# Substitutions in a minibinder against ribosomal protein bS18 alanine N-acetyltransferase

The binder covered a short helix and the loop after it on the surface of a bacterial [ribosomal protein bS18]-alanine N-acetyltransferase. This patch offered methionine, leucine and tyrosine side chains, with an arginine at one end and a histidine and a proline at the other. All structures and outcomes here are predictions from a structural model, plausible but not verified by experiment.

Target sequence: MNEISIREMRPQDLYQVLYIEKRSFPTPWTRMMFLYELHSPISFAYVATEEKEIWGYIVYRLVAQEVHIMNLAVHPERRRCGIGTALLEFCFEQSLRRGAVLFLLEVRESNEAAINLYRKMGFTPSAIRRNYYRDRGEDAIVMKLLWGDRIYGG

Starting binder, 74 residues: SSPFAGVSEYDKSLLRVFLKGAAEYGSVDEILEFLRANPQLRKLREAFERFLEEEQPKSPREAYELYEEAMANN

Computed backbone of the complex, before any changes:
């Protein structure tokens, strides 16, 4: 049975999470950055799992009615299996129950795969932050999703 | 007397989490690097630096244990 479930991230997950993180980003988050978010009452972190294996994760903040997606990654061996979509849909479901109306994120201009996923999920570009990623001076694309634009009332 | 006088309960709880993590699979230096990168945590960083200077822990596990003892004693 090849089922993926989503549950809260725990500190003991970080060995597997950091493995994915280091293979997903040029400037990966540190263990301390994950622990900080795990401790924060405005932050939410989830892992996508199959048995004991972690295949992806999402970390986001909810303040007022805005969700800021801070980190989203999928294990290199399981990309293109719908895990990123599942994590985003879970984030939408949980956040809407808490009153969210707006979702936003930053993504490297060069990260075409992530940008394509976010567009497919209904995000659109709204701004550019120059030299946001200091390792190479790369710009970030700010992408936004206003939930009403995605779903029309019945 | 406590280096953590004036440090919020939230920040003291955060440092507990950081030290527990360091004791299991990290280092004290990683905590200091994080605190230095986050200016809003300056009071916590200064308190933790004084704690380390006063206690001189020999390992991250000892730092965690000494911290727990300090928090239990107020």
């Amino acid at each position: 049975m090849n089922e993926i479930s989503i549950r809260e991230m725990r500190p003991q997950d970080l060995y597997q999470v950091l493995y994915i993180e280091k293979r997903s980003f040029p400037t990966p988050w540190t263990r301390m950055m994950f622990l900080y978010e795990l401790h924060s009452p405005i932050s939410f972190a989830y892992v996508a799992t199959e048995e004991k294996e972690i295949w992806g994760y999402i970390v986001y903040r909810l303040v007022a009615q805005e969700v800021h997606i801070m980190n989203l990654a999928v294990h290199p061996e399981r990309r293109r299996c719908g895990i990123g979509t599942a994590l985003l849909e879970f984030c939408f479901e949980q956040s809407l129950r808490r009153g969210a109306v707006l979702f936003l994120l930053e993504v490297r201009e060069s990260n075409e795969a992530a940008i394509n996923l976010y567009r497919k999920m209904g995000f659109t570009p709204s701004a550019i932050r120059r030299n946001y990623y200091r390792d190479r001076g790369e710009d970030a694309i700010v992408m936004k999703l206003l939930w009403g634009d995605r779903i029309y009332g019945g | 007397s406590s280096p953590f006088a004036g440090v919020s309960e939230y920040d003291k709880s955060l440092l507990r989490v950081f030290l527990k993590g360091a004791a299991e699979y990290g280092s004290v230096d990683e905590i200091l690097e994080f605190l230095r990168a986050n200016p809003q945590l300056r009071k916590l960083r200064e308190a933790f630096e004084r704690f380390l200077e006063e206690e001189q822990p020999k390992s991250p596990r000892e730092a965690y244990e000494l911290y727990e003892e300090a928090m239990a004693n107020n």

The first helix of the starting binder ran along the patch. Its Tyr10 lay against target His39 and Pro41, and Ser13 hydrogen-bonded to His39. Binder Leu14 contacted target Tyr36 and His39, Val17 contacted Leu35 and His39, and Phe18 covered Met32, Leu35 and Tyr36. Binder Tyr25 reached target Tyr15 and Arg31. From the second helix, Ile31 met target Met32, while Phe34 spanned Met32, Met33 and Tyr36. Each mutant carried one substitution in the binder and was compared with the running best, initially this design.

1. S27D changed binder Ser27, in the loop between the first two helices, which had no lasting contact with the target. The substitution was computed to be favorable, and the mutant became the running best. Asp27 did not engage the target either, so contacts did not explain the gain. Aspartate often stabilizes the start of a helix, and it may have done so here.

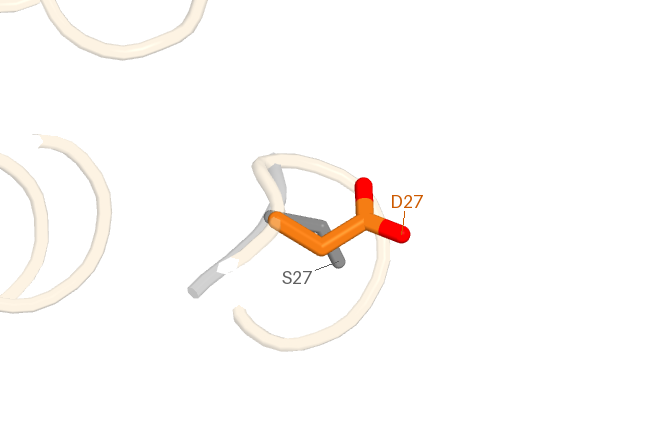
S27D, with no target residue near enough to draw; close-ups show the old side chain in gray, the new one in orange and any target residues in blue. Dashes in these pictures mark polar contacts in a single prediction; the text counts only contacts that most of the models share.

2. I31W put tryptophan in the second helix, where binder Ile31 had rested against target Met32. This was predicted to be very harmful and was not kept. The model could no longer place the binder with confidence. The indole ring was probably too bulky for a space that suited a compact, branched side chain.

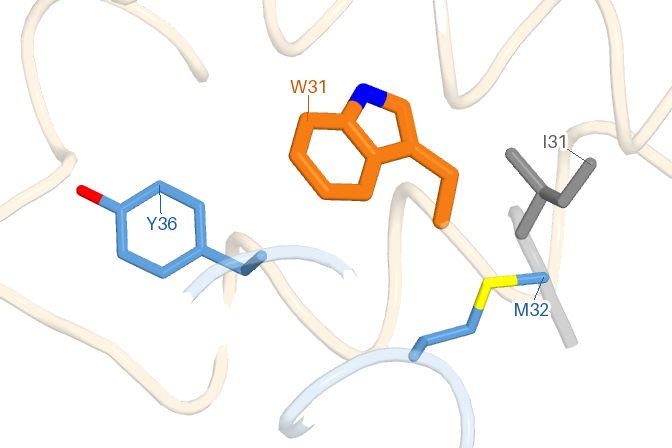
I31W beside target Met32 and Tyr36.

3. A70L enlarged binder Ala70, a residue of the fourth helix that made no regular contact with the target. The change was predicted to be harmless but brought no clear gain, so alanine stayed. Leu70 also remained off the interface, where its added hydrophobic surface presumably had little to offer.

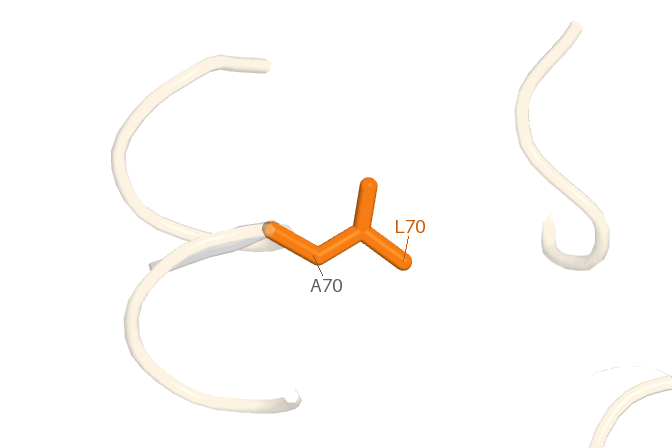
A70L, with no target residue close enough to be shown.

4. E30F replaced binder Glu30, in the second helix, which formed a salt bridge with target Arg31 and lay against Met32. The computed effect was strongly unfavorable, and the mutant was dropped. No reliable binding arrangement emerged. Phenylalanine removed the negative charge and put a rigid ring in place of a flexible chain, and either change could have been responsible.

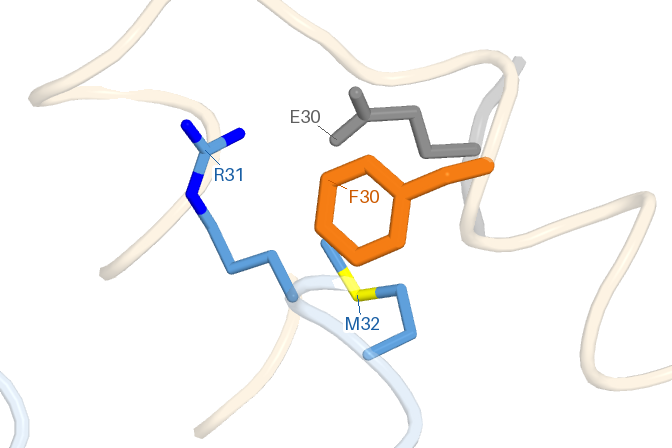
E30F laid onto the earlier design's pose, with target Arg31 and Met32.

5. E30T exchanged the same glutamate, partner to target Arg31 and Met32, for a small polar residue. It was predicted to be very harmful, leaving the running best unchanged. Thr30 only grazed Met32 and made no salt bridge, while binder Val17 lost its contact with target His39. Excess bulk therefore seemed insufficient to explain this position's sensitivity, since threonine was smaller than glutamate but lacked its reach and charge.

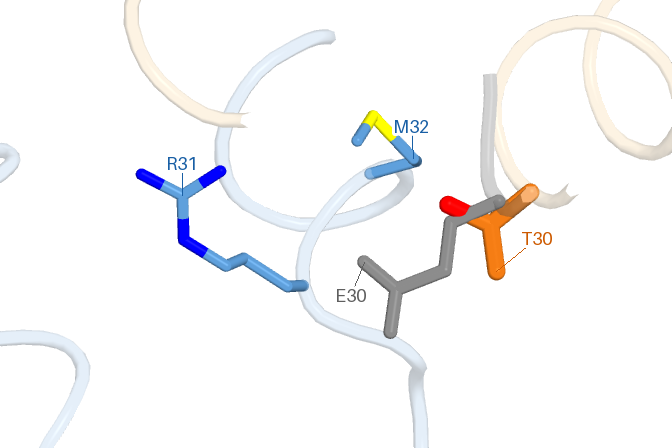
E30T next to target Arg31 and Met32.

6. F18M altered the middle of the first helix, where binder Phe18 covered target Met32, Leu35 and Tyr36. The result was computed to be favorable, and Met18 joined Asp27 in the running best. Methionine kept the contacts with Met32 and Tyr36 but gave up the one with Leu35. A flexible hydrophobic chain may have settled between the target side chains more comfortably than the ring had, even though it touched less of the patch.

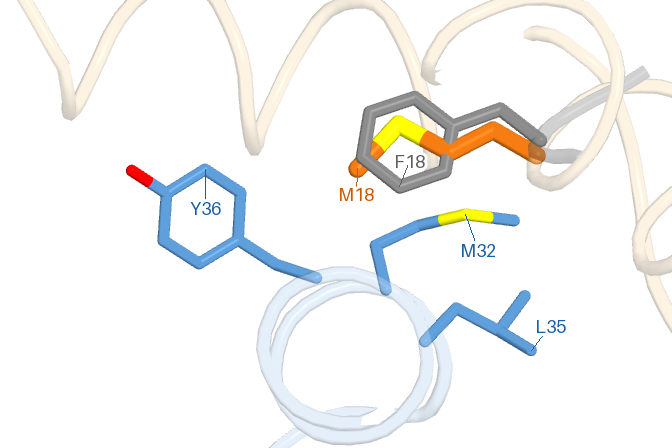
F18M among target Met32, Leu35 and Tyr36.

7. E30H introduced an imidazole ring where binder Glu30 paired with target Arg31 and touched Met32. The prediction was that this would be very harmful, and it was set aside. The binder's position on the target became uncertain. Histidine could form hydrogen bonds, but it apparently could not stand in for a flexible chain ending in a carboxylate.

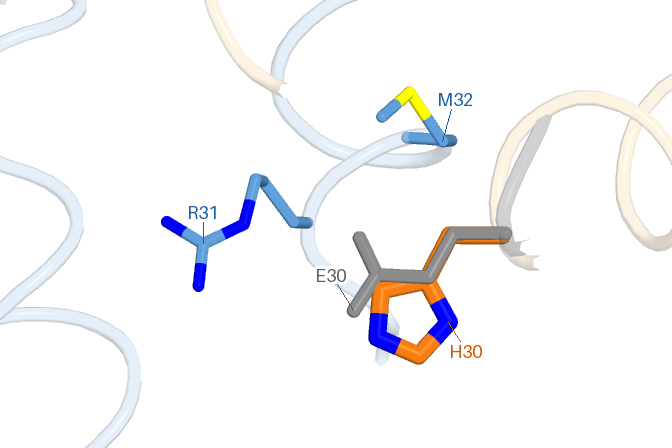
E30H superimposed on the earlier design's pose, with target Arg31 and Met32.

8. E55Q removed the charge from binder Glu55, in the third helix, which had no persistent target contact. Its computed effect was about neutral, and the running best stood. Gln55 likewise stayed clear of the target, so swapping an acid for an amide of similar size probably left the interface undisturbed.

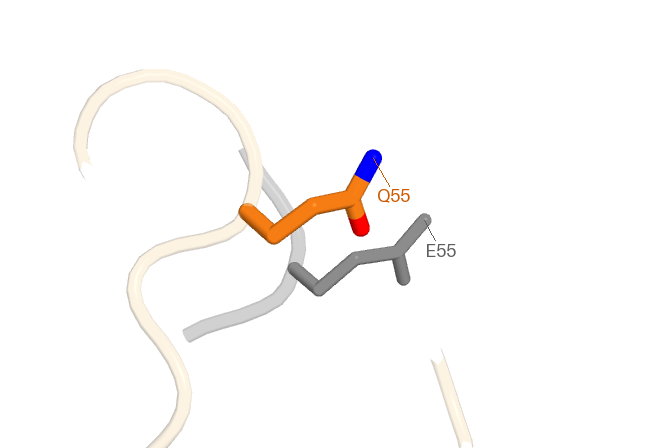
E55Q, with no target residue within drawing distance.

9. A22W placed a large aromatic residue in the first helix, where binder Ala22 only brushed target Met32. The substitution was computed to be highly unfavorable and was discarded. The model found no dependable placement for the complex. Alanine's light contact had evidently not meant that there was much room to fill, and tryptophan probably crowded the target or the neighboring binder helix.

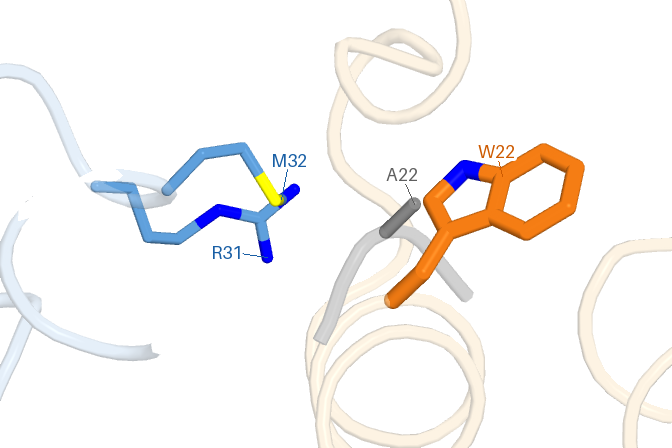
A22W near target Arg31 and Met32.

10. S13R replaced binder Ser13, whose position in the first helix let it hydrogen-bond to target His39. Arginine was predicted to be very harmful here, so serine was retained. The mutant could not be positioned confidently. A long, positively charged side chain was probably unable to reproduce the short-range bond made by serine.

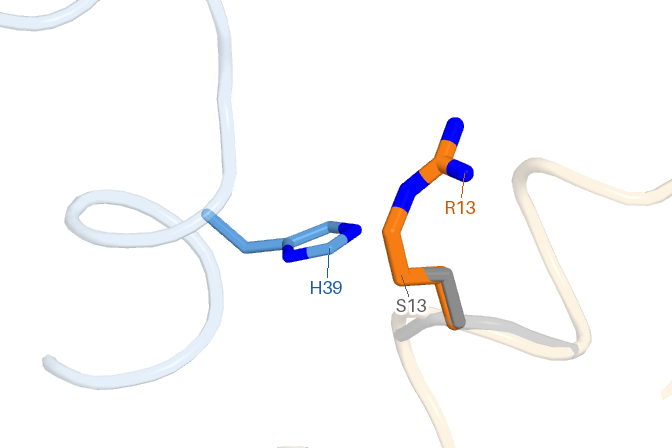
S13R laid onto the earlier design's pose, beside target His39.

11. E30R reversed the charge of binder Glu30, which still bridged to target Arg31 and contacted Met32. The reversal was computed to be strongly unfavorable and went no further. No trustworthy bound structure resulted. Arginine had ample length and flexibility, but it would have brought a positive charge close to Arg31, making repulsion a likely contributor.

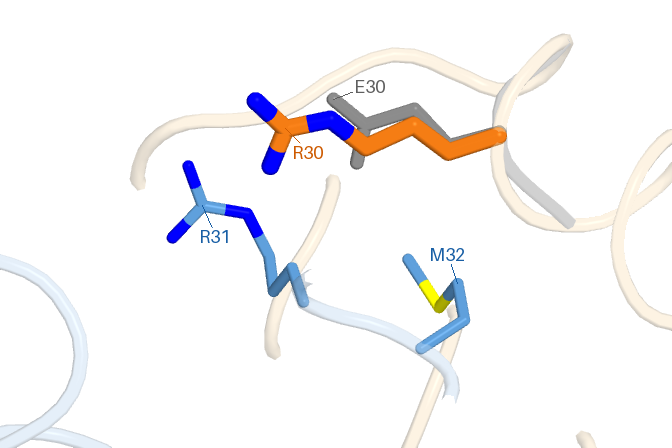
E30R overlaid on the earlier design's pose, with target Arg31 and Met32.

12. V17I added a methylene group to binder Val17, in the first helix, which at this stage contacted target Leu35. The predicted effect was very harmful, and valine stayed. Yet Ile17 touched both Leu35 and His39, and binder Tyr10 gained a backbone hydrogen bond to target His39. These added contacts did not account for the decline, although the larger side chain may have nudged the helix out of its preferred position.

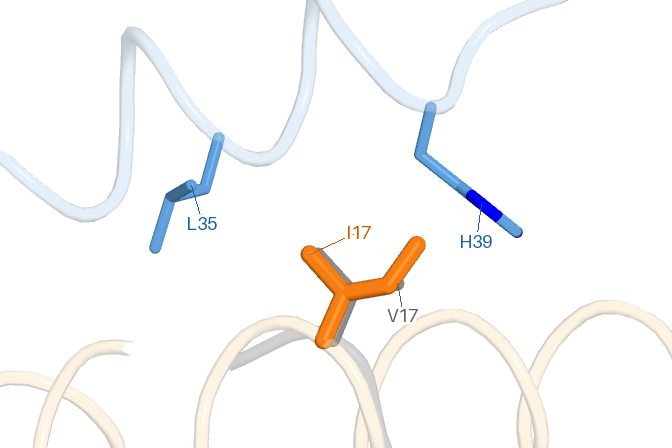
V17I with target Leu35 and His39.

13. L41T changed binder Leu41, a loop residue in marginal contact with target Tyr36. It was computed to be unfavorable, though less so than the preceding substitution, and was not carried forward. Thr41 made no sustained contact with the target. The shorter, more polar residue may have removed some hydrophobic cover from the edge of the interface or loosened the binder's own packing.

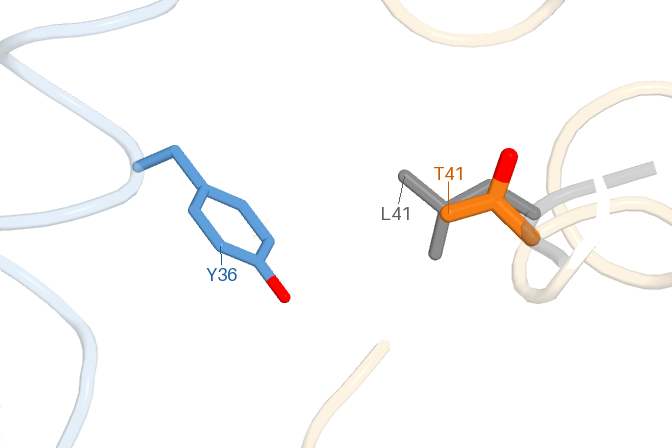
L41T near target Tyr36.

14. E30D kept the charge of binder Glu30 but shortened the side chain that reached target Arg31 and Met32. This was predicted to be very harmful, and glutamate remained. Asp30 still lay against Met32, but the salt bridge was gone, as was the backbone hydrogen bond between binder Tyr25 and target Arg31. Negative charge alone was thus not enough, which suggested that the position needed glutamate's length as well.

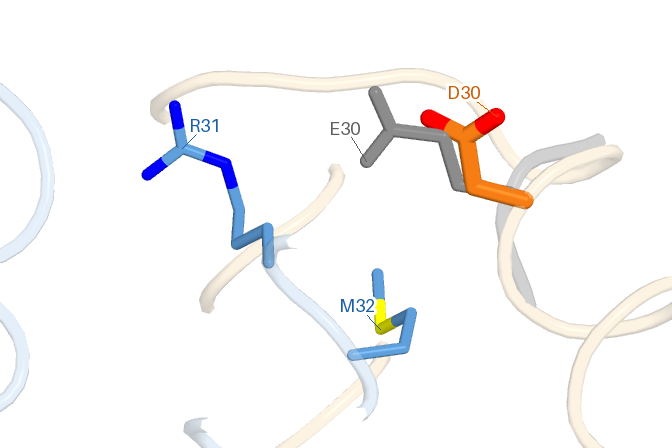
E30D alongside target Arg31 and Met32.

15. L14V shortened binder Leu14, in the first helix, which nestled against target Tyr36 and His39 and made a backbone hydrogen bond to His39. The outcome was computed to be highly unfavorable, and the mutant was rejected. The model lost confidence in how the two proteins met. Valine probably could not reach far enough to fill the space, and its branching close to the backbone was also less suited to a helix.

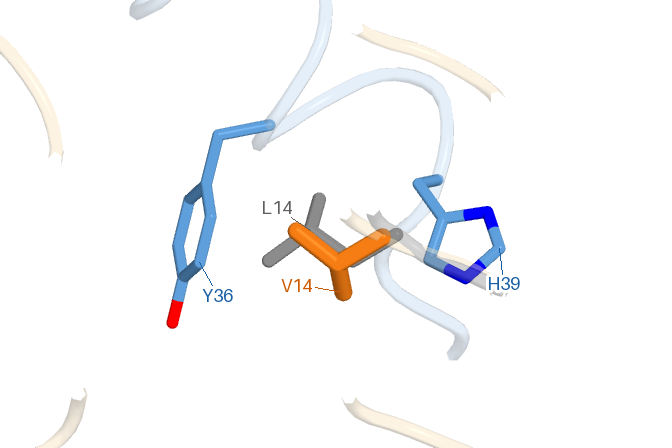
L14V placed on the earlier design's pose, with target Tyr36 and His39.

16. G21S gave a side chain to binder Gly21, in the first helix, which lay in faint contact with target Arg31 and Leu35. The substitution was predicted to be helpful and entered the running best with S27D+F18M. Ser21 touched the same residues just as lightly, while target Arg31 lost both its backbone hydrogen bond with binder Tyr25 and its salt bridge with Glu30. The contacts offered no explanation for the gain, but replacing glycine may have steadied the helix. The salt bridge was evidently dispensable in this mutant.

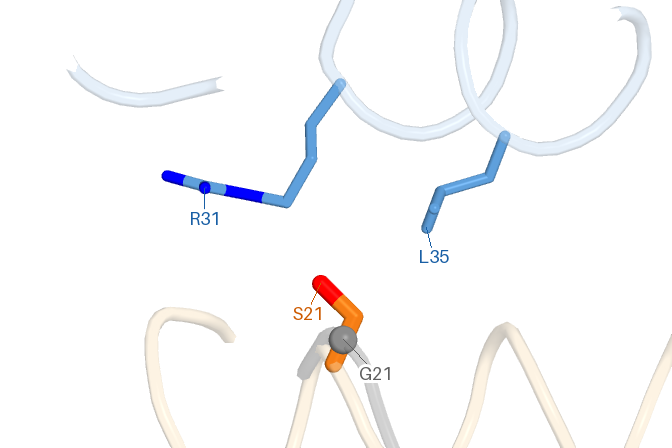
G21S beside target Arg31 and Leu35.

17. E30R was tried on this new background, in which binder Glu30 contacted target Met32 without bridging to Arg31. It was computed to be strongly unfavorable, and the running best was kept. Once more the binder had no well-defined position. Loss of a salt bridge could not be the whole explanation this time. Glutamate's shape against Met32 and its charge near Arg31 may both have mattered even without a direct ion pair.

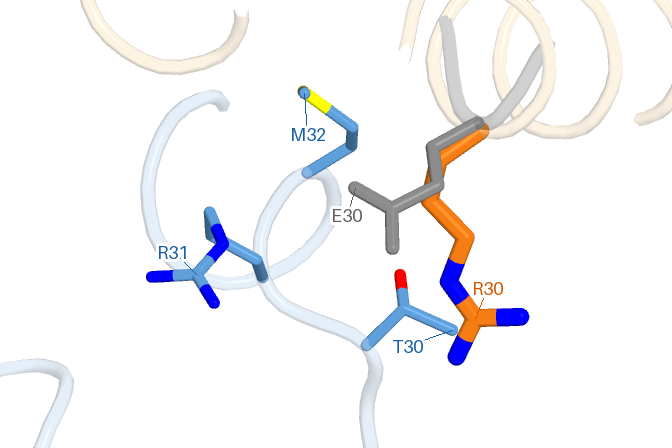
E30R laid onto the earlier design's pose, with target Thr30, Arg31 and Met32.

The best design overall was S27D+F18M+G21S. It was computed to be far more favorable than the start, and its interface was predicted with confidence.

Final binder: SSPFAGVSEYDKSLLRVMLKSAAEYGDVDEILEFLRANPQLRKLREAFERFLEEEQPKSPREAYELYEEAMANN

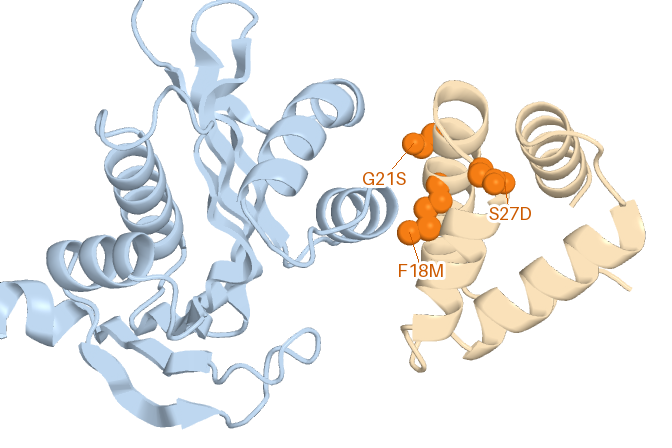
The whole final complex, with the target in pale blue, the binder in pale orange and the side chains that differ from the start as orange spheres.

The predictions favored a binder that covered target Met32 and Tyr36 with closely fitted side chains. Binder Met18, Ile31 and Phe34 gathered around Met32, with Phe34 also reaching Met33, while Leu14, Met18 and Phe34 covered Tyr36. Flexible methionine was preferred to phenylalanine at binder position 18, and leucine to valine at 14. At one end of the patch, target His39 was held by the small hydrogen-bonding Ser13, by Leu14 and by Tyr10, which also met Pro41. At the other, binder Tyr25 lay against target Arg31, and Glu30 was favored over every replacement tried. Tyr10, Tyr25 and Phe34 were never varied, so their value was inferred from contacts alone.

The predictions also favored serine at binder position 21 and aspartate at 27, possibly for the sake of the binder's own fold. They argued against tryptophan at 22 or 31, arginine at 13, isoleucine at 17, threonine at 41 and any of the tested departures from Glu30. On this surface, the modelled preference was for side chains of matching size and reach, and extra contacts alone were a poor guide.